The target is an SH3 domain-containing protein from Streptomyces.

Target sequence: MRKHLIKAGIGAAAVSSLLMVSAPAASAATHTFYTTESVRLRAKPTTHSTALALLPKGANVKAQMDKYGGIEWYTGSKHNACGSKGYIHDATWSKVTYKGITGYTAFPCLLPR

Starting minibinder sequence: MSDDDFSILRKFNMAAYMAVVQGLEGDLEELKKEAEKILKDLDLDDEIKKKFEELLKAIEEGDKEENKKVFKELSKLLR

Computed backbone of the complex, before any changes:
């Protein structure tokens, strides 16, 4: 349920709609990542949502980059995927596309290609 | 250290790799400033602090091979 990079609608100062100073960022930047271990691709960033696919170890996925050059991530249910021991951000997920299927997987499982 | 602090460190580690090693555009300087505040103000594990110092040096020098090495090590430490 974490705040998303997506601009929530055009901020509608209604009369100022014609003064569109909000520029859509080049928000479509994507990059290829790979999984460090086998991990599920899920419909929502939760461990109990529908499993859409199993990402084998080394699977290539596409993910959105944020404005800093990092991967987008989302807060969801806690998980223990890919060695999240002792780390308090066990609830971190990334939205990825694998073979045309878009879903959420555990952020710690992803490294950039 | 808060959940957000660890997330900022993770993002910085990845963004630095993308910028230095892969040449991808990003607002790394803004994120670097946030990461440096966290490194200064928090009681982080000494190993994590040492690796971030190594990362910052690799960024400053533009040392792609060192950045790759530190990125992998930090990614393990921050999991």

All structures and binding effects described here are computed predictions, not measurements.

The first round puts valine in place of both Ala19, in the binder's first helix, and Leu24, in the following loop, and the design is predicted to bind better. Ala19 has no steady contact and Leu24 only grazes target His31, whereas both valines rest against target Gly69. The binder also shifts, bringing its Lys11 onto target Thr92 at the cost of a salt bridge to target Asp66. Compact branched side chains plausibly suit the exposed backbone of a glycine, though neither replacement can be credited alone. Both are carried forward.

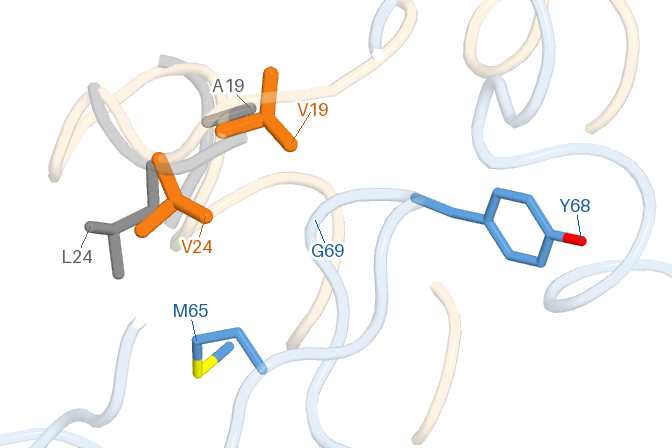
Valine in place of Ala19 and Leu24 near target Met65, Tyr68 and Gly69, with the old binder laid onto the new pose, old side chains gray, new ones orange and target residues blue. The close-ups each come from a single predicted structure, whose polar contacts are dashed; a bond that most other predictions lack is treated as absent in the text.

With tryptophan in place of Met14, in the first helix, predicted affinity is far lower. The methionine lies against target Phe33, Phe107 and Pro112, while the variant cannot be placed reliably on the target. A flexible chain probably fits among these rings where a rigid indole cannot. Met14 stays.

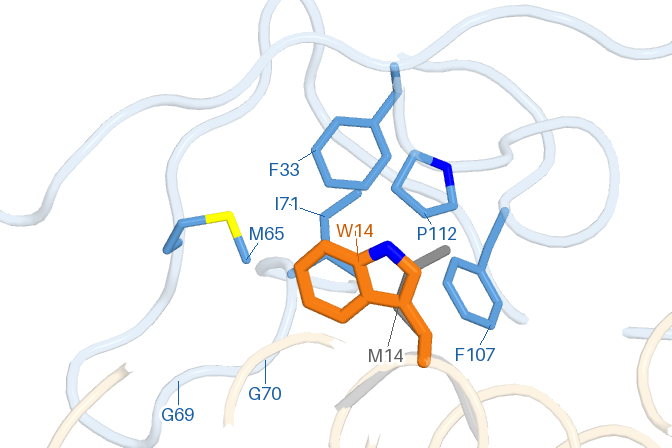
Tryptophan in place of Met14, laid onto the earlier pose, with target Phe33, Ile71, Phe107 and Pro112.

Tyrosine in place of Phe6, early in the same helix, makes a better predicted binder. Phe6 only brushes target Lys85, and the tyrosine has no steady partner in this structure, so local contacts do not explain the gain. The pose does move, bringing binder Glu30 against target Tyr68. Tyr6 joins the running best.

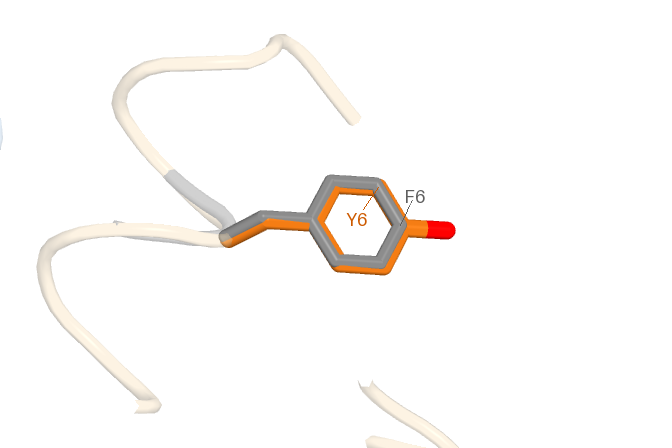
Tyrosine in place of Phe6, with the old binder laid onto the new pose.

The next round combines valine in place of Gln22, in the first helix, with leucine in place of Glu34, in the second. This design is predicted to bind far worse. In the running best, Gln22 hydrogen-bonds to the backbone of target Arg113 and Glu34 leans on target Met20; the variant has no dependable pose. Neither new side chain can form hydrogen bonds, which may matter, but their effects cannot be separated. Both are dropped.

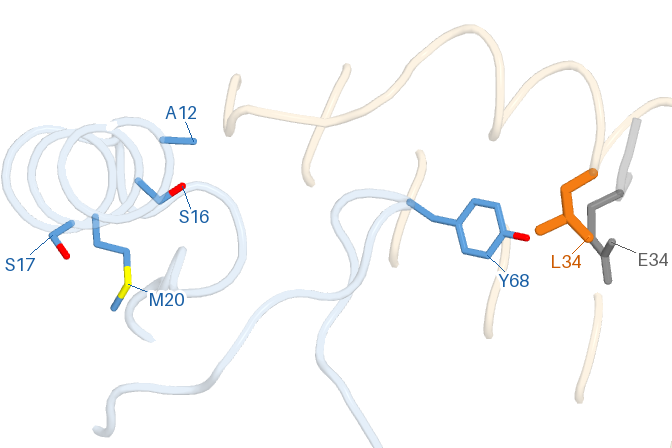
Leucine in place of Glu34, with target Ser17, Met20 and Tyr68.

Methionine in place of Ile8 and isoleucine in place of Lys11, both in the first helix, give a much poorer predicted binder. No convincing complex emerges. Ile8 has no steady contact at this stage, but Lys11 lies along target Trp73, Thr92 and Phe107 and hydrogen-bonds to Thr92. Losing its long chain and polar tip is the likelier cause, although the pairing leaves that unproven. Neither is kept.

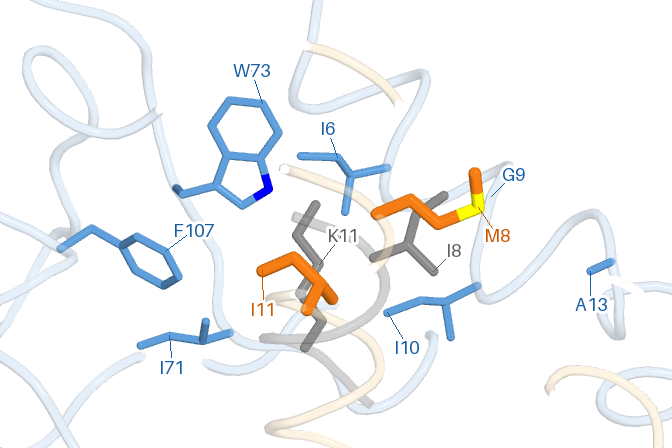
Methionine in place of Ile8 and isoleucine in place of Lys11, with target Ile71, Trp73 and Phe107.

In the fourth helix, threonine in place of Ser75 raises predicted affinity. Both residues make only glancing contact with target Leu111, so the contacts offer no clear reason why the added methyl group helps. Thr75 becomes part of the running best.

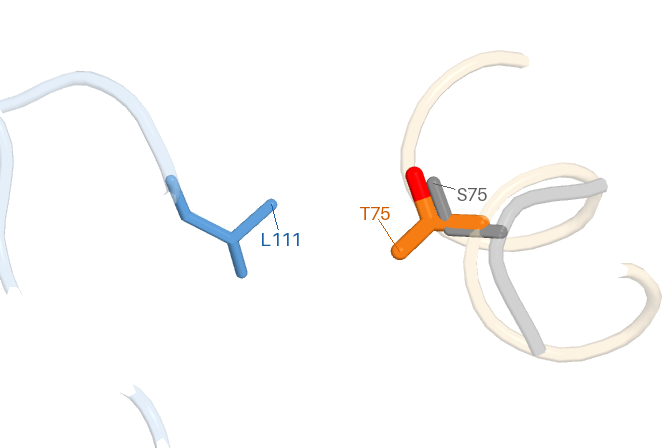
Threonine in place of Ser75, beside target Leu111.

Back in the first helix, the design with phenylalanine in place of Ser7 is predicted to bind much worse. The ring reaches target Trp73, Thr92 and Phe107, but gives up the serine's hydrogen bond to Thr92. As the binder moves, its Asp3 leaves target His89, its Lys11 leaves Thr92 and its Val19 leaves Gly69. The bulk seems to unseat the helix, despite new contacts elsewhere, and Ser7 is retained.

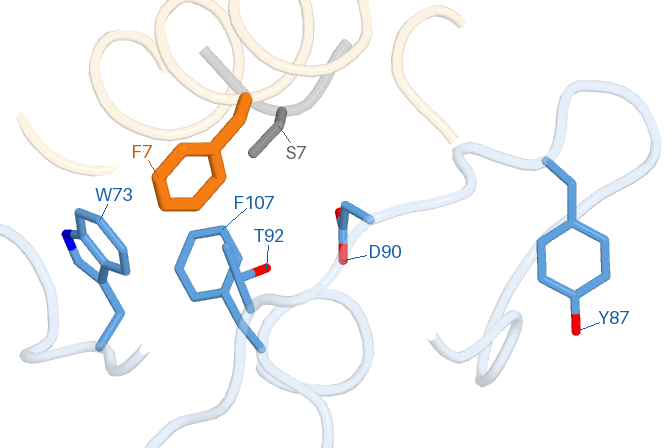
Phenylalanine in place of Ser7, with target Trp73, Thr92 and Phe107.

Predicted affinity is lower with glutamine in place of Val24, in the loop after the first helix. Either side chain touches target Met65 and Gly69, but the pose shifts and binder Glu34 loses target Leu18. A longer, polar residue probably suits this largely nonpolar spot less well than a compact one. The running best keeps Val24.

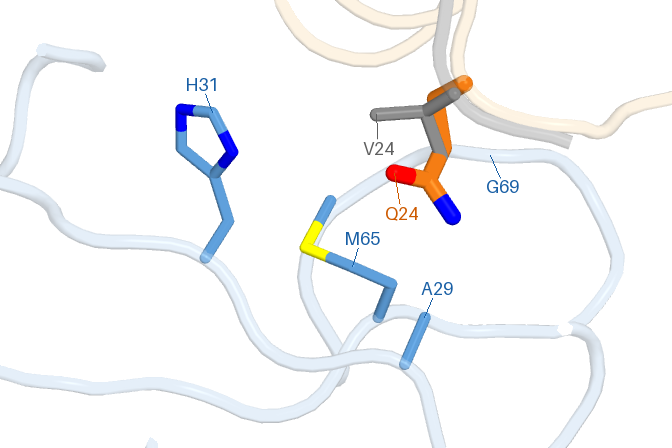
Glutamine in place of Val24, with target His31, Met65 and Gly69.

Valine in place of Asp3, at the start of the first helix, yields a far poorer predicted binder. The aspartate sits against target His89, and the valine extends that contact to Ile88 and Asp90. However, the binder repositions, breaking its Arg10 salt bridge to target Asp90 and taking its Ser7 and Lys11 off target Thr92. The extra packing apparently does not repay those losses, so Asp3 stays.

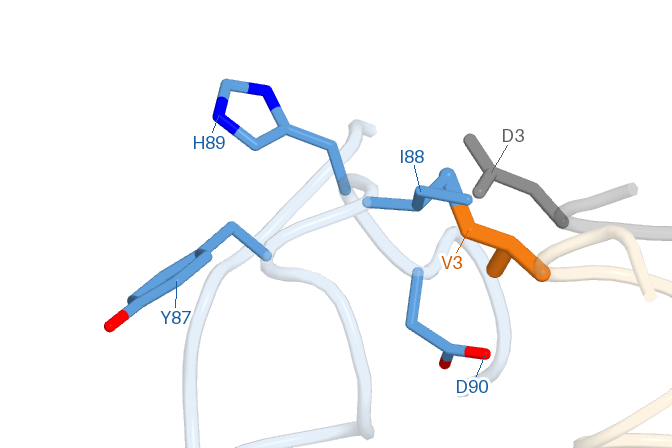
Valine in place of Asp3, with target Ile88, His89 and Asp90.

Two turns along the helix, methionine in place of Arg10 lowers predicted affinity sharply. The arginine lies against target Tyr87 and pairs with Asp90, while the methionine touches target Phe107 instead. Binder Ser7 and Lys11 again lose target Thr92. The positive charge likely helps hold this end of the helix in register, and the replacement is discarded.

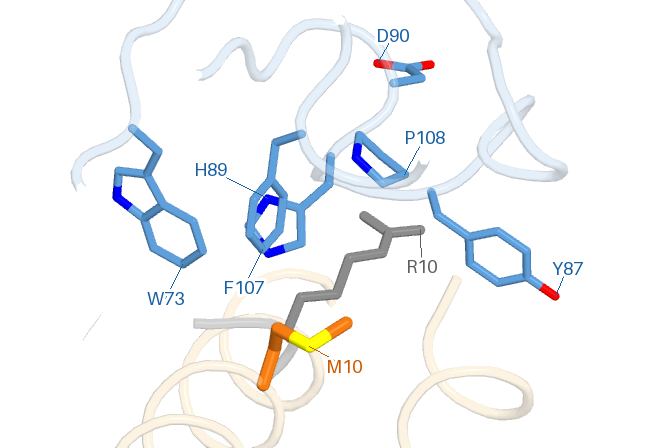
Methionine in place of Arg10, with target Tyr87, Asp90 and Phe107.

Another round pairs leucine in place of Glu30, in the second helix, with histidine in place of Arg79, at the binder's C terminus; the result is predicted to bind worse. Leucine preserves the contact with target Tyr68. Histidine, like arginine, bonds through its backbone to target Ser84, and it adds contacts with Cys82 and Pro108. Yet the shifted binder loses its Ser7 and Lys11 contacts with target Thr92, which may outweigh those gains. Neither replacement can be singled out, and neither is kept.

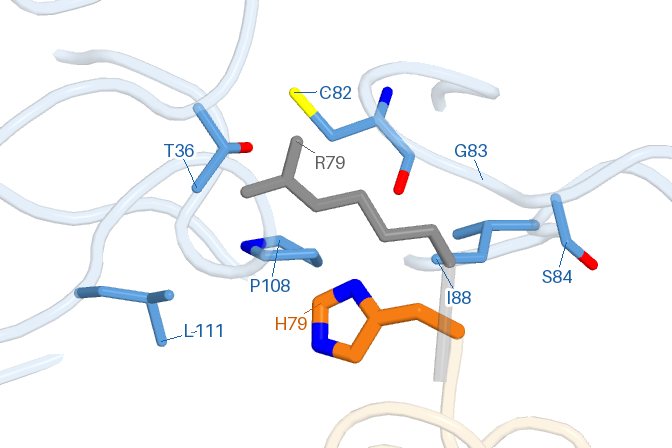
Histidine in place of Arg79, with target Cys82, Ser84 and Pro108.

With isoleucine in place of Gly26, in the loop between the first two helices, the design is a much poorer predicted binder. Glycine only skims target Lys67, Tyr68 and Gly69, whereas isoleucine presses on Tyr68 and Gly69. Binder Glu30 and Val19 lose their respective contacts with those same residues as the pose changes. The side chain may crowd the site, or the loop may need glycine's backbone freedom. Gly26 remains.

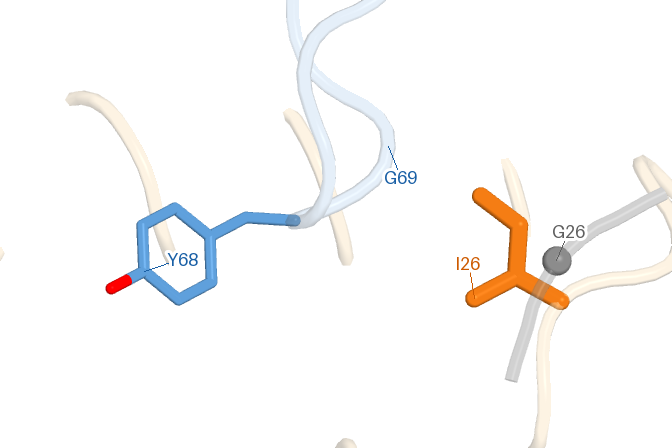
Isoleucine in place of Gly26 near target Tyr68 and Gly69, with the old binder laid onto the new pose.

Methionine in place of the terminal Arg79 gives far lower predicted affinity. Backbone hydrogen bonding to target Ser84 survives, but the arginine's packing there is gone, and binder Glu34 slips off target Leu18. Together with the histidine round, this suggests that arginine's length or charge matters, though the contacts hardly explain so large a drop. Arg79 stays.

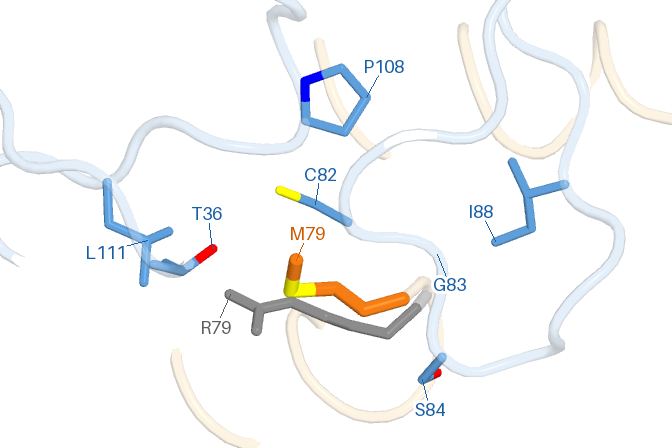
Methionine in place of Arg79, with target Cys82, Gly83 and Ser84.

A design with lysine in place of Tyr6, in the first helix, and glutamine in place of Glu34, in the second, is predicted to bind far worse. In the running best, Tyr6 now rests on target Tyr87, while lysine scarcely reaches target Ile88. Glu34 lies along target Leu18 to Met20 and hydrogen-bonds to the backbone of Leu19 and Met20; glutamine keeps some packing but loses the bonds. The missing ring, the missing carboxylate or both could be responsible, and the pair is dropped.

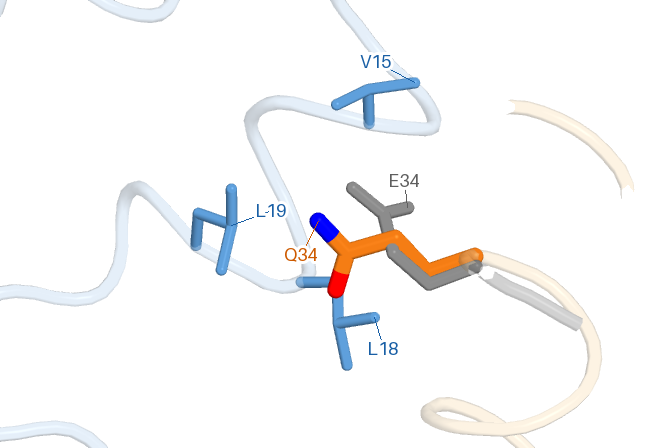
Glutamine in place of Glu34 near target Val15, Leu18 and Leu19, with the old binder laid onto the new pose.

Isoleucine in place of Phe12, in the first helix, makes a poorer predicted binder. The phenyl ring touches target Met20, a favorable pairing of aromatic and sulfur-bearing side chains, and isoleucine seems too short to maintain that contact. Binder Ser7 and Lys11 also let go of target Thr92. Phe12 is retained.

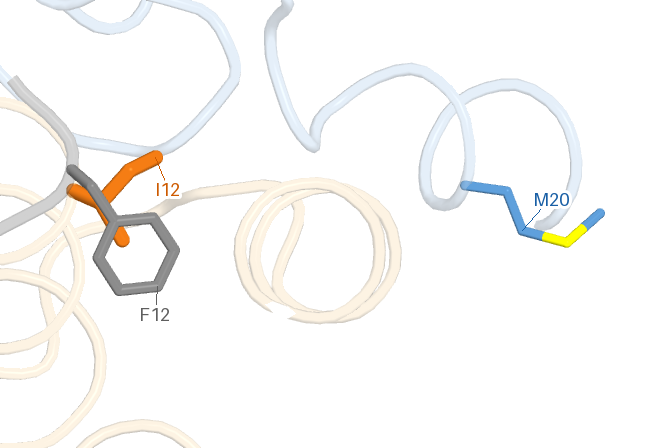
Isoleucine in place of Phe12, with target Met20.

Predicted affinity is much lower with asparagine in place of Met14, in the first helix, and tyrosine in place of Asp27, in the following loop. Met14 nestles among target Phe33, Ile71, Phe107 and Pro112, and Asp27 lies against target Tyr68, bonding backbone to backbone. The variant finds no reliable pose. A short amide would suit that hydrophobic patch poorly, and with the tryptophan result this suggests that both shape and polarity count, although Tyr27 may contribute. Neither is carried forward.

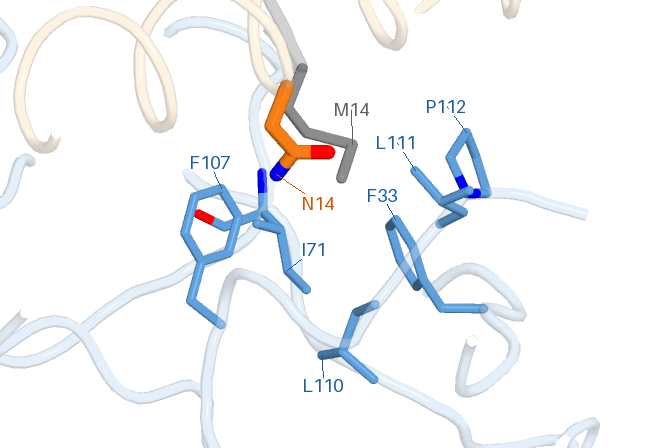
Asparagine in place of Met14, laid onto the earlier pose, with target Phe33, Ile71, Phe107 and Pro112.

The best design overall has tyrosine in place of Phe6, valine in place of Ala19 and Leu24, and threonine in place of Ser75. It is predicted to bind far better than the starting design, and its interface is modelled with confidence.

Final sequence: MSDDDYSILRKFNMAAYMVVVQGVEGDLEELKKEAEKILKDLDLDDEIKKKFEELLKAIEEGDKEENKKVFKELTKLLR

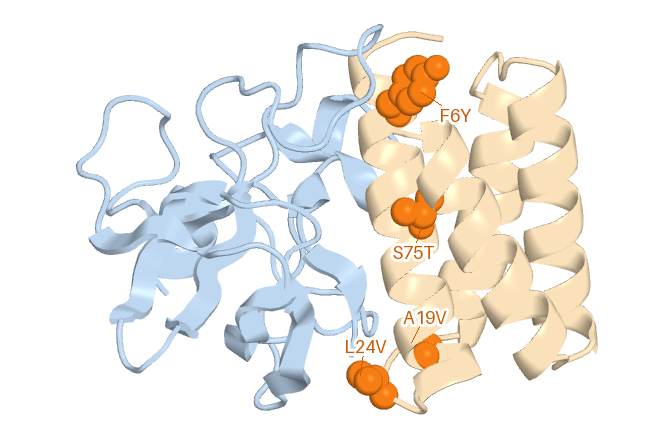
The final complex, with the target pale blue, the binder pale orange and side chains that differ from the start as orange spheres.

The predictions favor a binder whose first helix carries most of the interface. At its center they favor a flexible hydrophobic residue, Met14, against target Phe33, Ile71, Phe107 and Pro112, with binder Tyr17, Met18 and Phe71 extending the patch. Toward the N terminus they favor polar side chains: Asp3 by target His89, a small Ser7 bonding to target Thr92, Arg10 paired with target Asp90, and probably a long Lys11 across target Trp73. Near target Gly69, compact residues fare best, namely valines at binder positions 19 and 24 and glycine at 26. Around the edges, the preferred binder has Phe12 on target Met20, Arg79 at target Ser84, probably Glu34 bonding to target backbone, and Tyr6 and Thr75, whose benefits are less easily explained.

The predictions argue against bulky residues at binder positions 7, 14 and 26, and against trading the interface's polar side chains for hydrophobic ones. Several such replacements add local contact yet lower predicted affinity, apparently because they move the binder off interactions it already makes.